Side-chain substitutions in a minibinder against a Leuconostoc DUF3892 protein

The target is a DUF3892 domain-containing protein from Leuconostoc.

Target sequence: MTKYYIYKVHYTDNHDQFDEVEVFRTIDGQKFSIKTTTKIKRDAMIEKMMAGVIFETIHQKFGSTKWYRGKEIIIDDDSYIKTESSVKKSDNLGRLPEY

Starting minibinder: MSRRERRRLAREIDRLEDRLAREFPDAEVNVVYDGRDDDSAIWVFIARGDDLLLVPLPPDAGEAEYERLIRLLRRRLQ

This is the structural model for those sequences.
């Protein structure tokens, strides 16, 4: 199953939704190129998630080039996209670099 | 997990990280414990050149698991 790791996000101006994410793609869930990224718009990401594609965040520690696992992405009952369940009516992909 | 168990695991993780850094001197390695409620694991992150690998180990992994990991990493980081 194709899996994507989200490492950057572009939020709309008011930060209630993101409109695009920058991702690493992996075929086996384990190995990917850190030099080759792609950008996925919000609607395309939702479509892929509905088709069973897994999205998870990935992070670099502050002041380091080392990588750390993030959290799997969920879609809540109101169609907001989040790393955790929350009553807030907004997308929230956690602490990712913004572009 | 108890404070003593956390300290013991941290020492084991540091030793594994040091060992992997020696085995793969051209790679950036970090090893972390991820104690999520339903998915506890030691996670190995290793980057070499343009490739990044993420490999989980059970929290009670021993020498056999470490040797298997090193063989896997040699195959995958070629």
């Amino acid at each position: 199953m194709t899996k994507y790791y989200i490492y950057k996000v572009h939020y709309t101006d008011n930060h209630d939704q993101f409109d695009e994410v920058e991702v690493f793609r992996t075929i086996d869930g384990q190995k990917f190129s850190i030099k080759t990224t792609t950008k996925i718009k919000r609607d395309a990401m939702i479509e892929k998630m509905m088709a069973g594609v897994i999205f998870e965040t990935i992070h670099q520690k502050f002041g380091s080039t080392k990588w750390y696992r993030g959290k799997e992405i969920i879609i809540d009952d109101d169609s907001y996209i989040k790393t955790e369940s929350s009553v807030k009516k907004s997308d929230n992909l956690g602490r990712l670099p913004e572009y | 997990m108890s404070r003593r168990e956390r300290r013991r695991l941290a020492r084991e993780i540091d030793r594994l990280e040091d060992r992997l850094a020696r085995e793969f001197p051209d790679a950036e390695v970090n090893v972390v414990y991820d104690g999520r409620d339903d998915d506890s694991a030691i996670w190995v992150f290793i980057a070499r050149g343009d490739d990044l690998l993420l490999v989980p180990l059970p929290p009670d992994a021993g020498e056999a698991e470490y040797e298997r990991l090193i063989r896997l990493l040699r195959r995958r980081l070629q």

All structures and effects on binding described here are computed predictions, not measurements.

The first candidate, L52F, is predicted to destabilize the complex. In the binder's third strand, Leu52 packs against the target's Ile34 and Trp67 and forms a backbone hydrogen bond with its Phe32. With phenylalanine, no reliable binding arrangement emerges. The rigid ring may fit poorly where the strands meet. The starting design remains the parent, the design on which each new candidate is built.

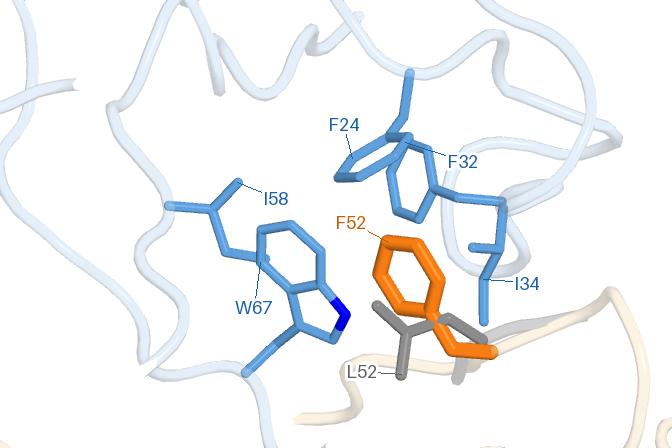
L52F near target Phe32, Ile34 and Trp67, with the old side chain gray, the new one orange and target residues blue. The close-ups each come from a single predicted structure, whose polar contacts are dashed; the text counts only contacts that most of the models share.

L52H also gives a predicted loss. Histidine replaces the same leucine with a polar ring, and the binder's placement is again uncertain. Both results suggest that the surface formed by the target's Ile34 and Trp67 prefers an aliphatic partner.

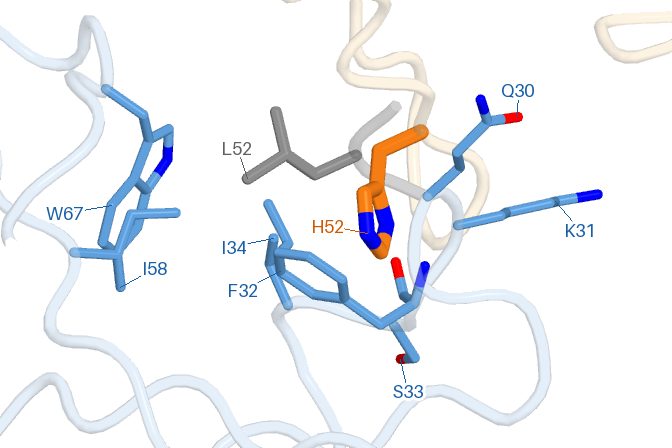
L52H laid onto the parent's pose, near target Phe32, Ile34 and Trp67.

N30M brings a large predicted loss. Asn30, in the binder's first strand, lies against the target's Lys66 and Tyr68 and hydrogen-bonds to the backbone of its Trp67. The variant cannot be positioned with confidence. Methionine lacks the amide, so the missing hydrogen bond is a plausible cause, though its greater length could also matter.

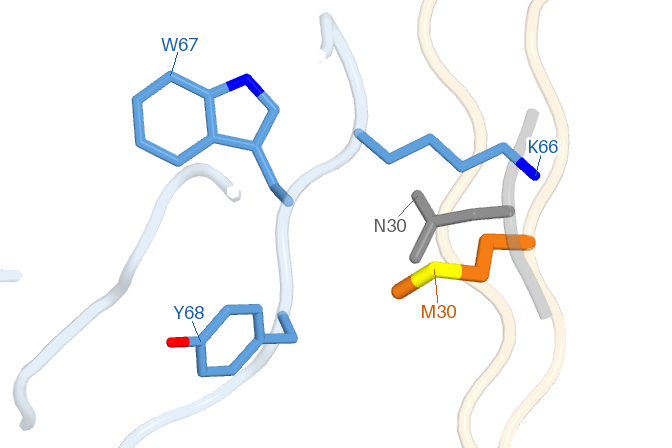
N30M beside target Lys66, Trp67 and Tyr68.

E28R leaves predicted binding about the same. The binder's Glu28, also in the first strand, hydrogen-bonds to the target's Thr65 and rests against its Lys66. Arginine only grazes Thr65, while the binder's Leu53 picks up contact with target Gln30. Tolerance of a charge reversal suggests that Glu28 contributes little. The parent is unchanged.

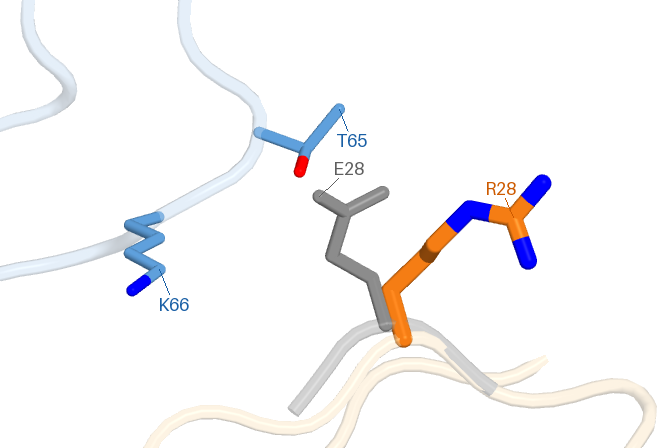
E28R beside target Thr65 and Lys66.

D51Y produces a large predicted gain. Asp51, in the binder's third strand, contacts only the target's Lys31, through packing and a salt bridge. Tyrosine gives up the charge pair but lies across Ile27, Lys31 and Ser33 of the target. Its broad ring probably buries more surface, including the hydrocarbon part of the lysine, and this seems to outweigh the salt bridge. This candidate becomes the parent.

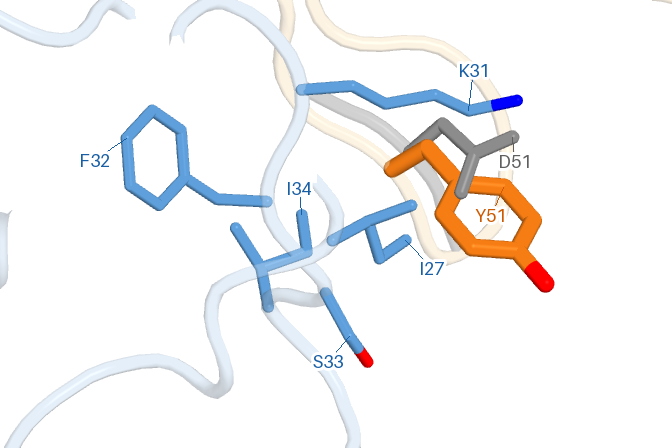
D51Y with target Ile27, Lys31 and Ser33.

With D34E, the predicted stability of the complex hardly moves. Either acid at this position in the binder's first strand forms a salt bridge with the target's Arg69. Nearby, the binder's Asp39 loses its own bridge to Arg69, while its Arg36 loses both a hydrogen bond to the target's Gly70 backbone and an unfavorable approach to Arg69. These changes may cancel, and the substitution is set aside.

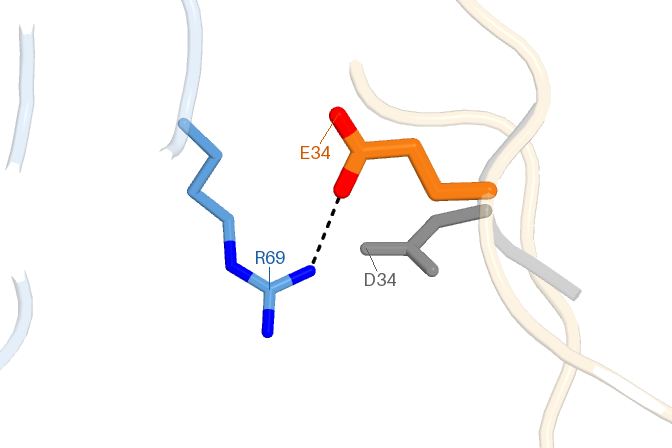
D34E beside target Arg69.

R36K/R76I is predicted to destabilize the complex strongly. In the parent, the binder's loop residue Arg36 pairs with target Glu56 and hydrogen-bonds to the Gly70 backbone, despite lying near the like-charged Arg69. Lysine merely brushes the target's Gly70 and Lys71. Arg76, in the binder's second helix, forms a salt bridge with target Asp28 and meets Lys31 through packing and a backbone hydrogen bond; isoleucine makes no lasting contact. The binder's Asn30 also loses contact with target Tyr68. Neither substitution can be blamed individually.

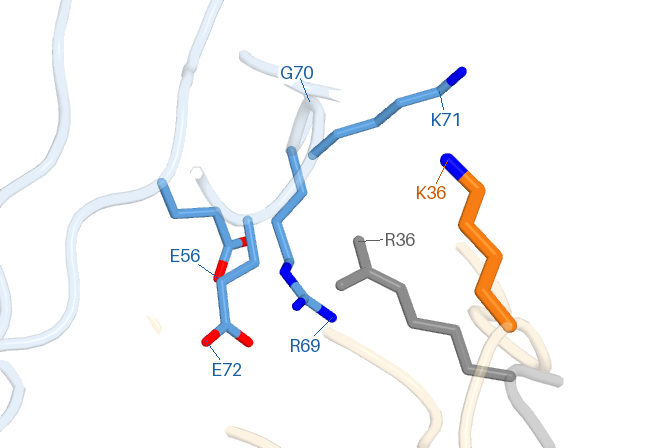
R36K near target Glu56, Arg69, Gly70 and Lys71.

R76S is neutral in the prediction. Serine keeps the backbone hydrogen bond to the target's Lys31 but loses the packing there and the bridge to Asp28, and the binder's Tyr51 no longer reaches target Ser33. That salt bridge therefore appears dispensable. The parent keeps Arg76.

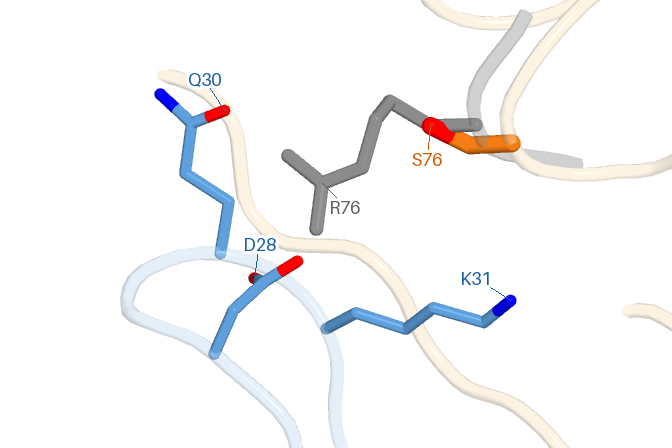
R76S near target Asp28, Gln30 and Lys31.

D34E/L54I is predicted to stabilize the complex. Glu34 retains the bridge to target Arg69, and the binder's Arg36 and Asp39 lose the same contacts as with D34E alone. In the third strand, Ile54, like leucine, packs against the target's Tyr5 and Phe32 and forms a backbone hydrogen bond with its Gln30. The binder's Phe45 gains contact with target Ile58. Since D34E alone is neutral on this parent, the gain probably comes from L54I or from the combination, perhaps because beta-branched isoleucine suits a strand. Both substitutions are carried forward.

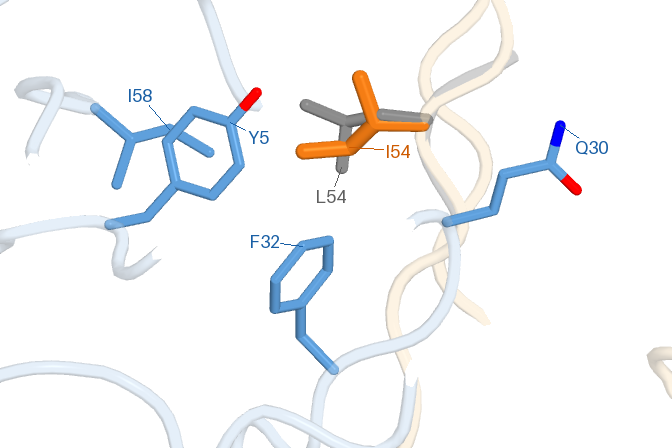
L54I with target Tyr5, Gln30, Phe32 and Ile58.

Y51E results in a predicted loss. Glutamate restores a salt bridge to the target's Lys31 and still touches Ile27, but it misses Ser33. The binder's Val32 gains contact with target Tyr68, while its Arg76 stops packing against Lys31. Tyrosine has now outperformed both acids, which suggests that covering this surface matters more than matching its charge.

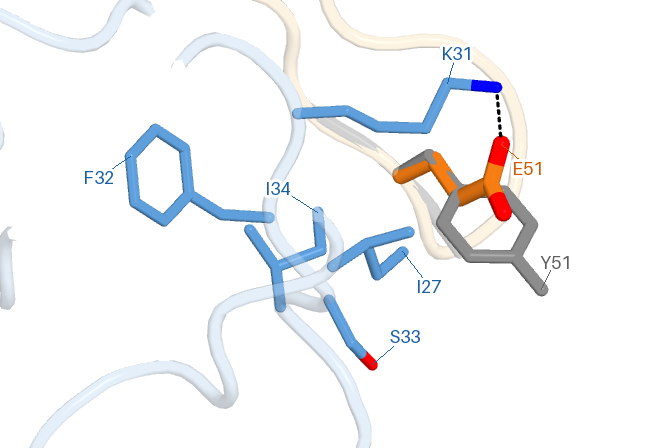
Y51E with target Ile27, Lys31 and Ser33.

L53S is predicted to destabilize the complex. Leu53, in the binder's third strand, leans on the target's Lys31, whereas serine scarcely reaches Lys31 or Gln30. The binder's Arg76 also stops packing against Lys31, and its Phe45 loses target Ile58. New contacts, a salt bridge from binder Asp50 to target Lys35 and packing of binder Val55 against target Gln30, do not compensate. Again, the lysine seems to favor nonpolar cover.

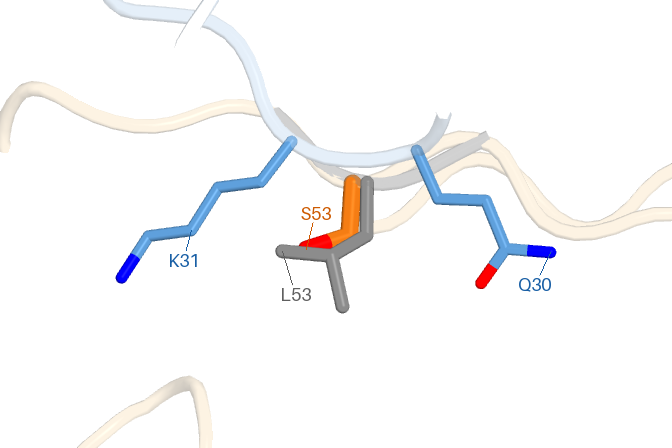
L53S near target Gln30 and Lys31.

For R76W, the outcome is a predicted loss. Tryptophan still lies against the target's Lys31 but lacks both the backbone hydrogen bond and the bridge to Asp28, while the binder's Val32 gains target Tyr68. Because serine drops the bridge without penalty on the earlier parent, the ring's bulk or the lost hydrogen bond is the likelier explanation.

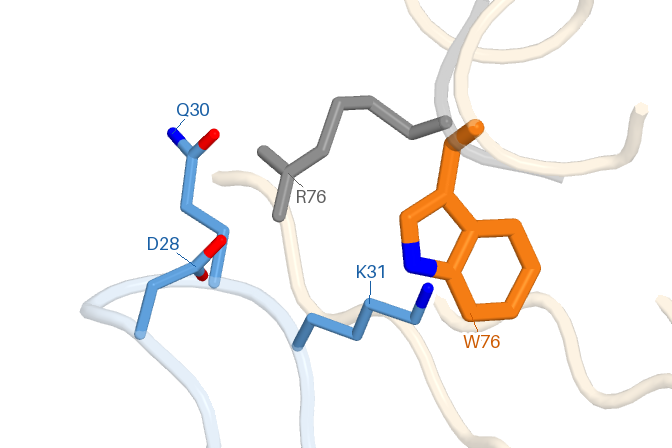
R76W near target Asp28, Gln30 and Lys31.

L52D leads to a large predicted loss. In this parent, the binder's Leu52 packs against the target's Phe24, Ile34 and Trp67, beside its backbone bond to Phe32. With aspartate there is no dependable model of the complex. Burying a charge among these hydrophobic residues would be costly, and with the two rings also faring worse, the site appears selective for both shape and nonpolar character.

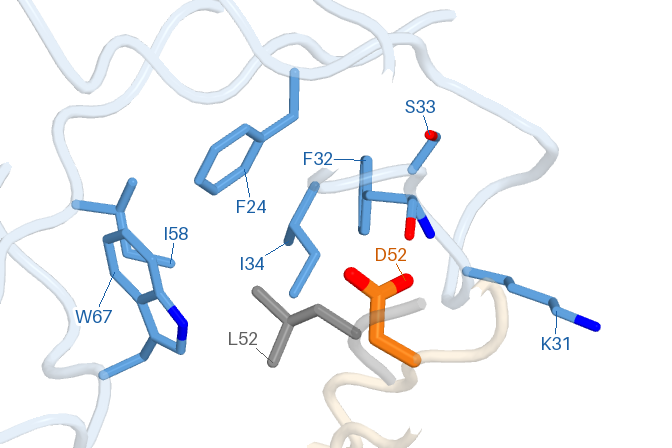
L52D laid onto the parent's pose, near target Phe24, Phe32, Ile34 and Trp67.

F45N is predicted to destabilize the complex considerably. From the binder's second strand, Phe45 reaches the target's Ile58, Trp67, Tyr68 and Arg69. Asparagine makes only glancing contact with Trp67 and Arg69. Other contacts shift: the binder's Tyr51 and Leu52 lose target Ile27 and Phe24, respectively, and both pack against Phe32 instead, while binder Val32 gains target Tyr68. A small polar amide probably leaves this largely nonpolar patch poorly covered.

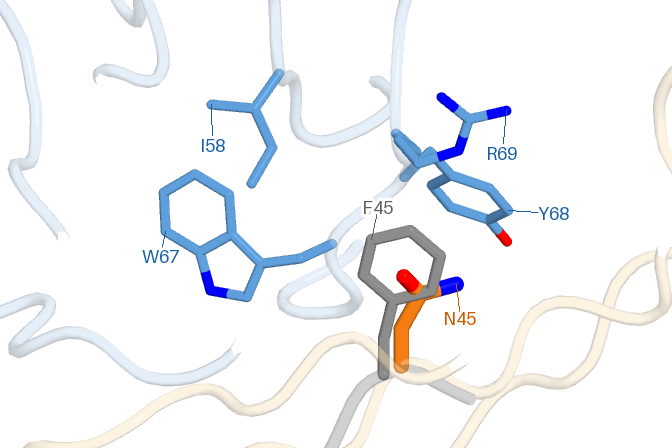
F45N near target Ile58, Trp67, Tyr68 and Arg69.

I54Q gives a large predicted loss. The binder's Ile54 sits against the target's Tyr5 and Phe32, next to the backbone bond with Gln30, and the glutamine variant has no trustworthy placement. These aromatic rings accept leucine or isoleucine but likely offer little to a polar amide.

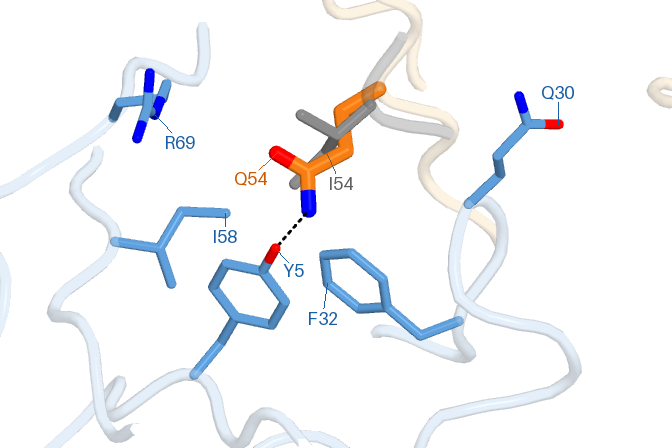
I54Q near target Tyr5, Gln30 and Phe32.

F45L gives a predicted gain. Leucine keeps the phenylalanine's contacts with the target's Trp67, Tyr68 and Arg69 but no longer reaches Ile58, and the binder's Ile54 now touches Arg69 as well. Taken with F45N, this suggests that the site needs a hydrophobic side chain, though not an aromatic one; the smaller leucine may let its neighbors settle closer. This candidate becomes the parent.

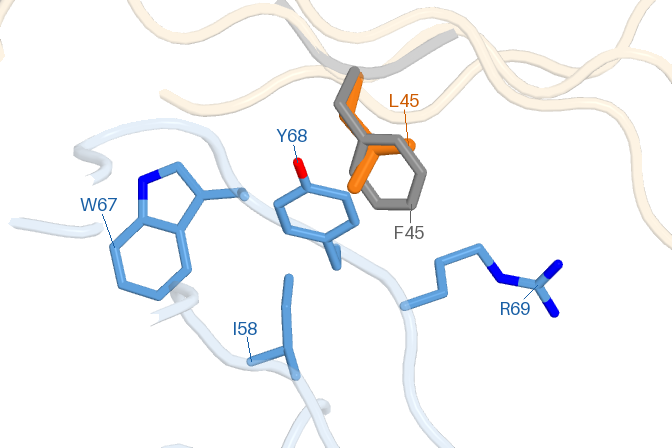
F45L with target Ile58, Trp67, Tyr68 and Arg69.

E28M makes no appreciable predicted difference. Methionine keeps the glutamate's packing against the target's Thr65 but drops the hydrogen bond, and the binder's Arg36 again approaches the like-charged target Arg69. As with E28R, the position seems permissive, and the parent is retained.

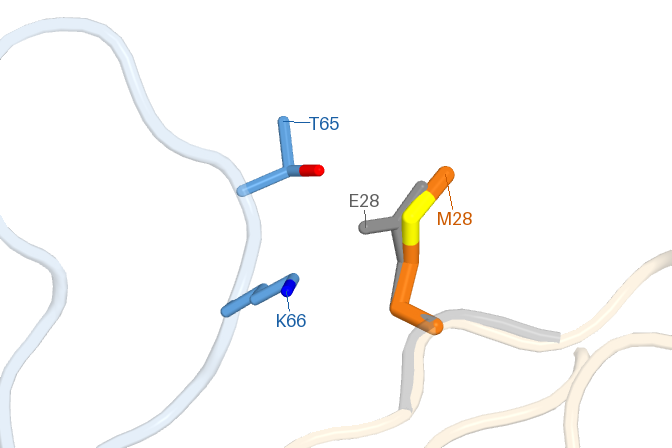
E28M beside target Thr65 and Lys66.

The best design overall is D34E/F45L/D51Y/L54I, with a large predicted gain over the start and a confidently modelled interface.

Final minibinder: MSRRERRRLAREIDRLEDRLAREFPDAEVNVVYEGRDDDSAIWVLIARGDYLLIVPLPPDAGEAEYERLIRLLRRRLQ

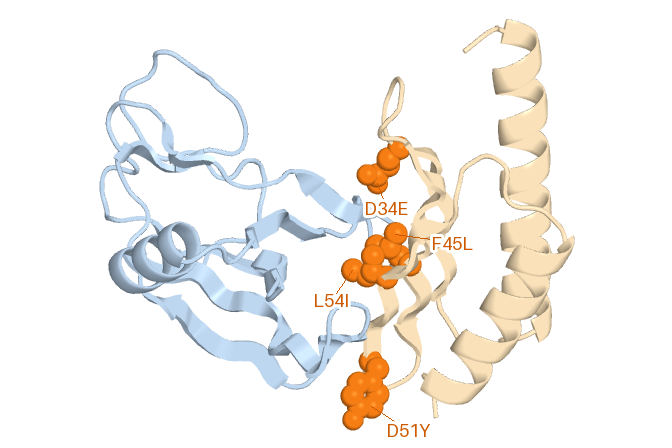
The final complex, with the target pale blue, the binder pale orange and side chains that differ from the start as orange spheres.

Against this target, the predictions favor a binder strand whose backbone pairs with the target's Gln30, Phe32 and Ile34, supported by aliphatic side chains. On the binder, the preferred residues are leucine at 52, against target Phe24, Ile34 and Trp67; isoleucine at 54, against Tyr5 and Phe32; and leucine at 45, against Trp67, Tyr68 and Arg69. Around the target's Lys31, they favor surface coverage by the binder's Tyr51 and Leu53 over a salt bridge. They also favor keeping the binder's Asn30, whose amide can bond to the target's Trp67 backbone.

Binder position 28 tolerates varied chemistry, 34 accepts either acid opposite target Arg69, and 76 accepts arginine or serine. The predictions disfavor polar replacements at 45, 52, 53 and 54, an acid at 51, a ring at 52, methionine at 30, tryptophan at 76 and the R36K/R76I pair.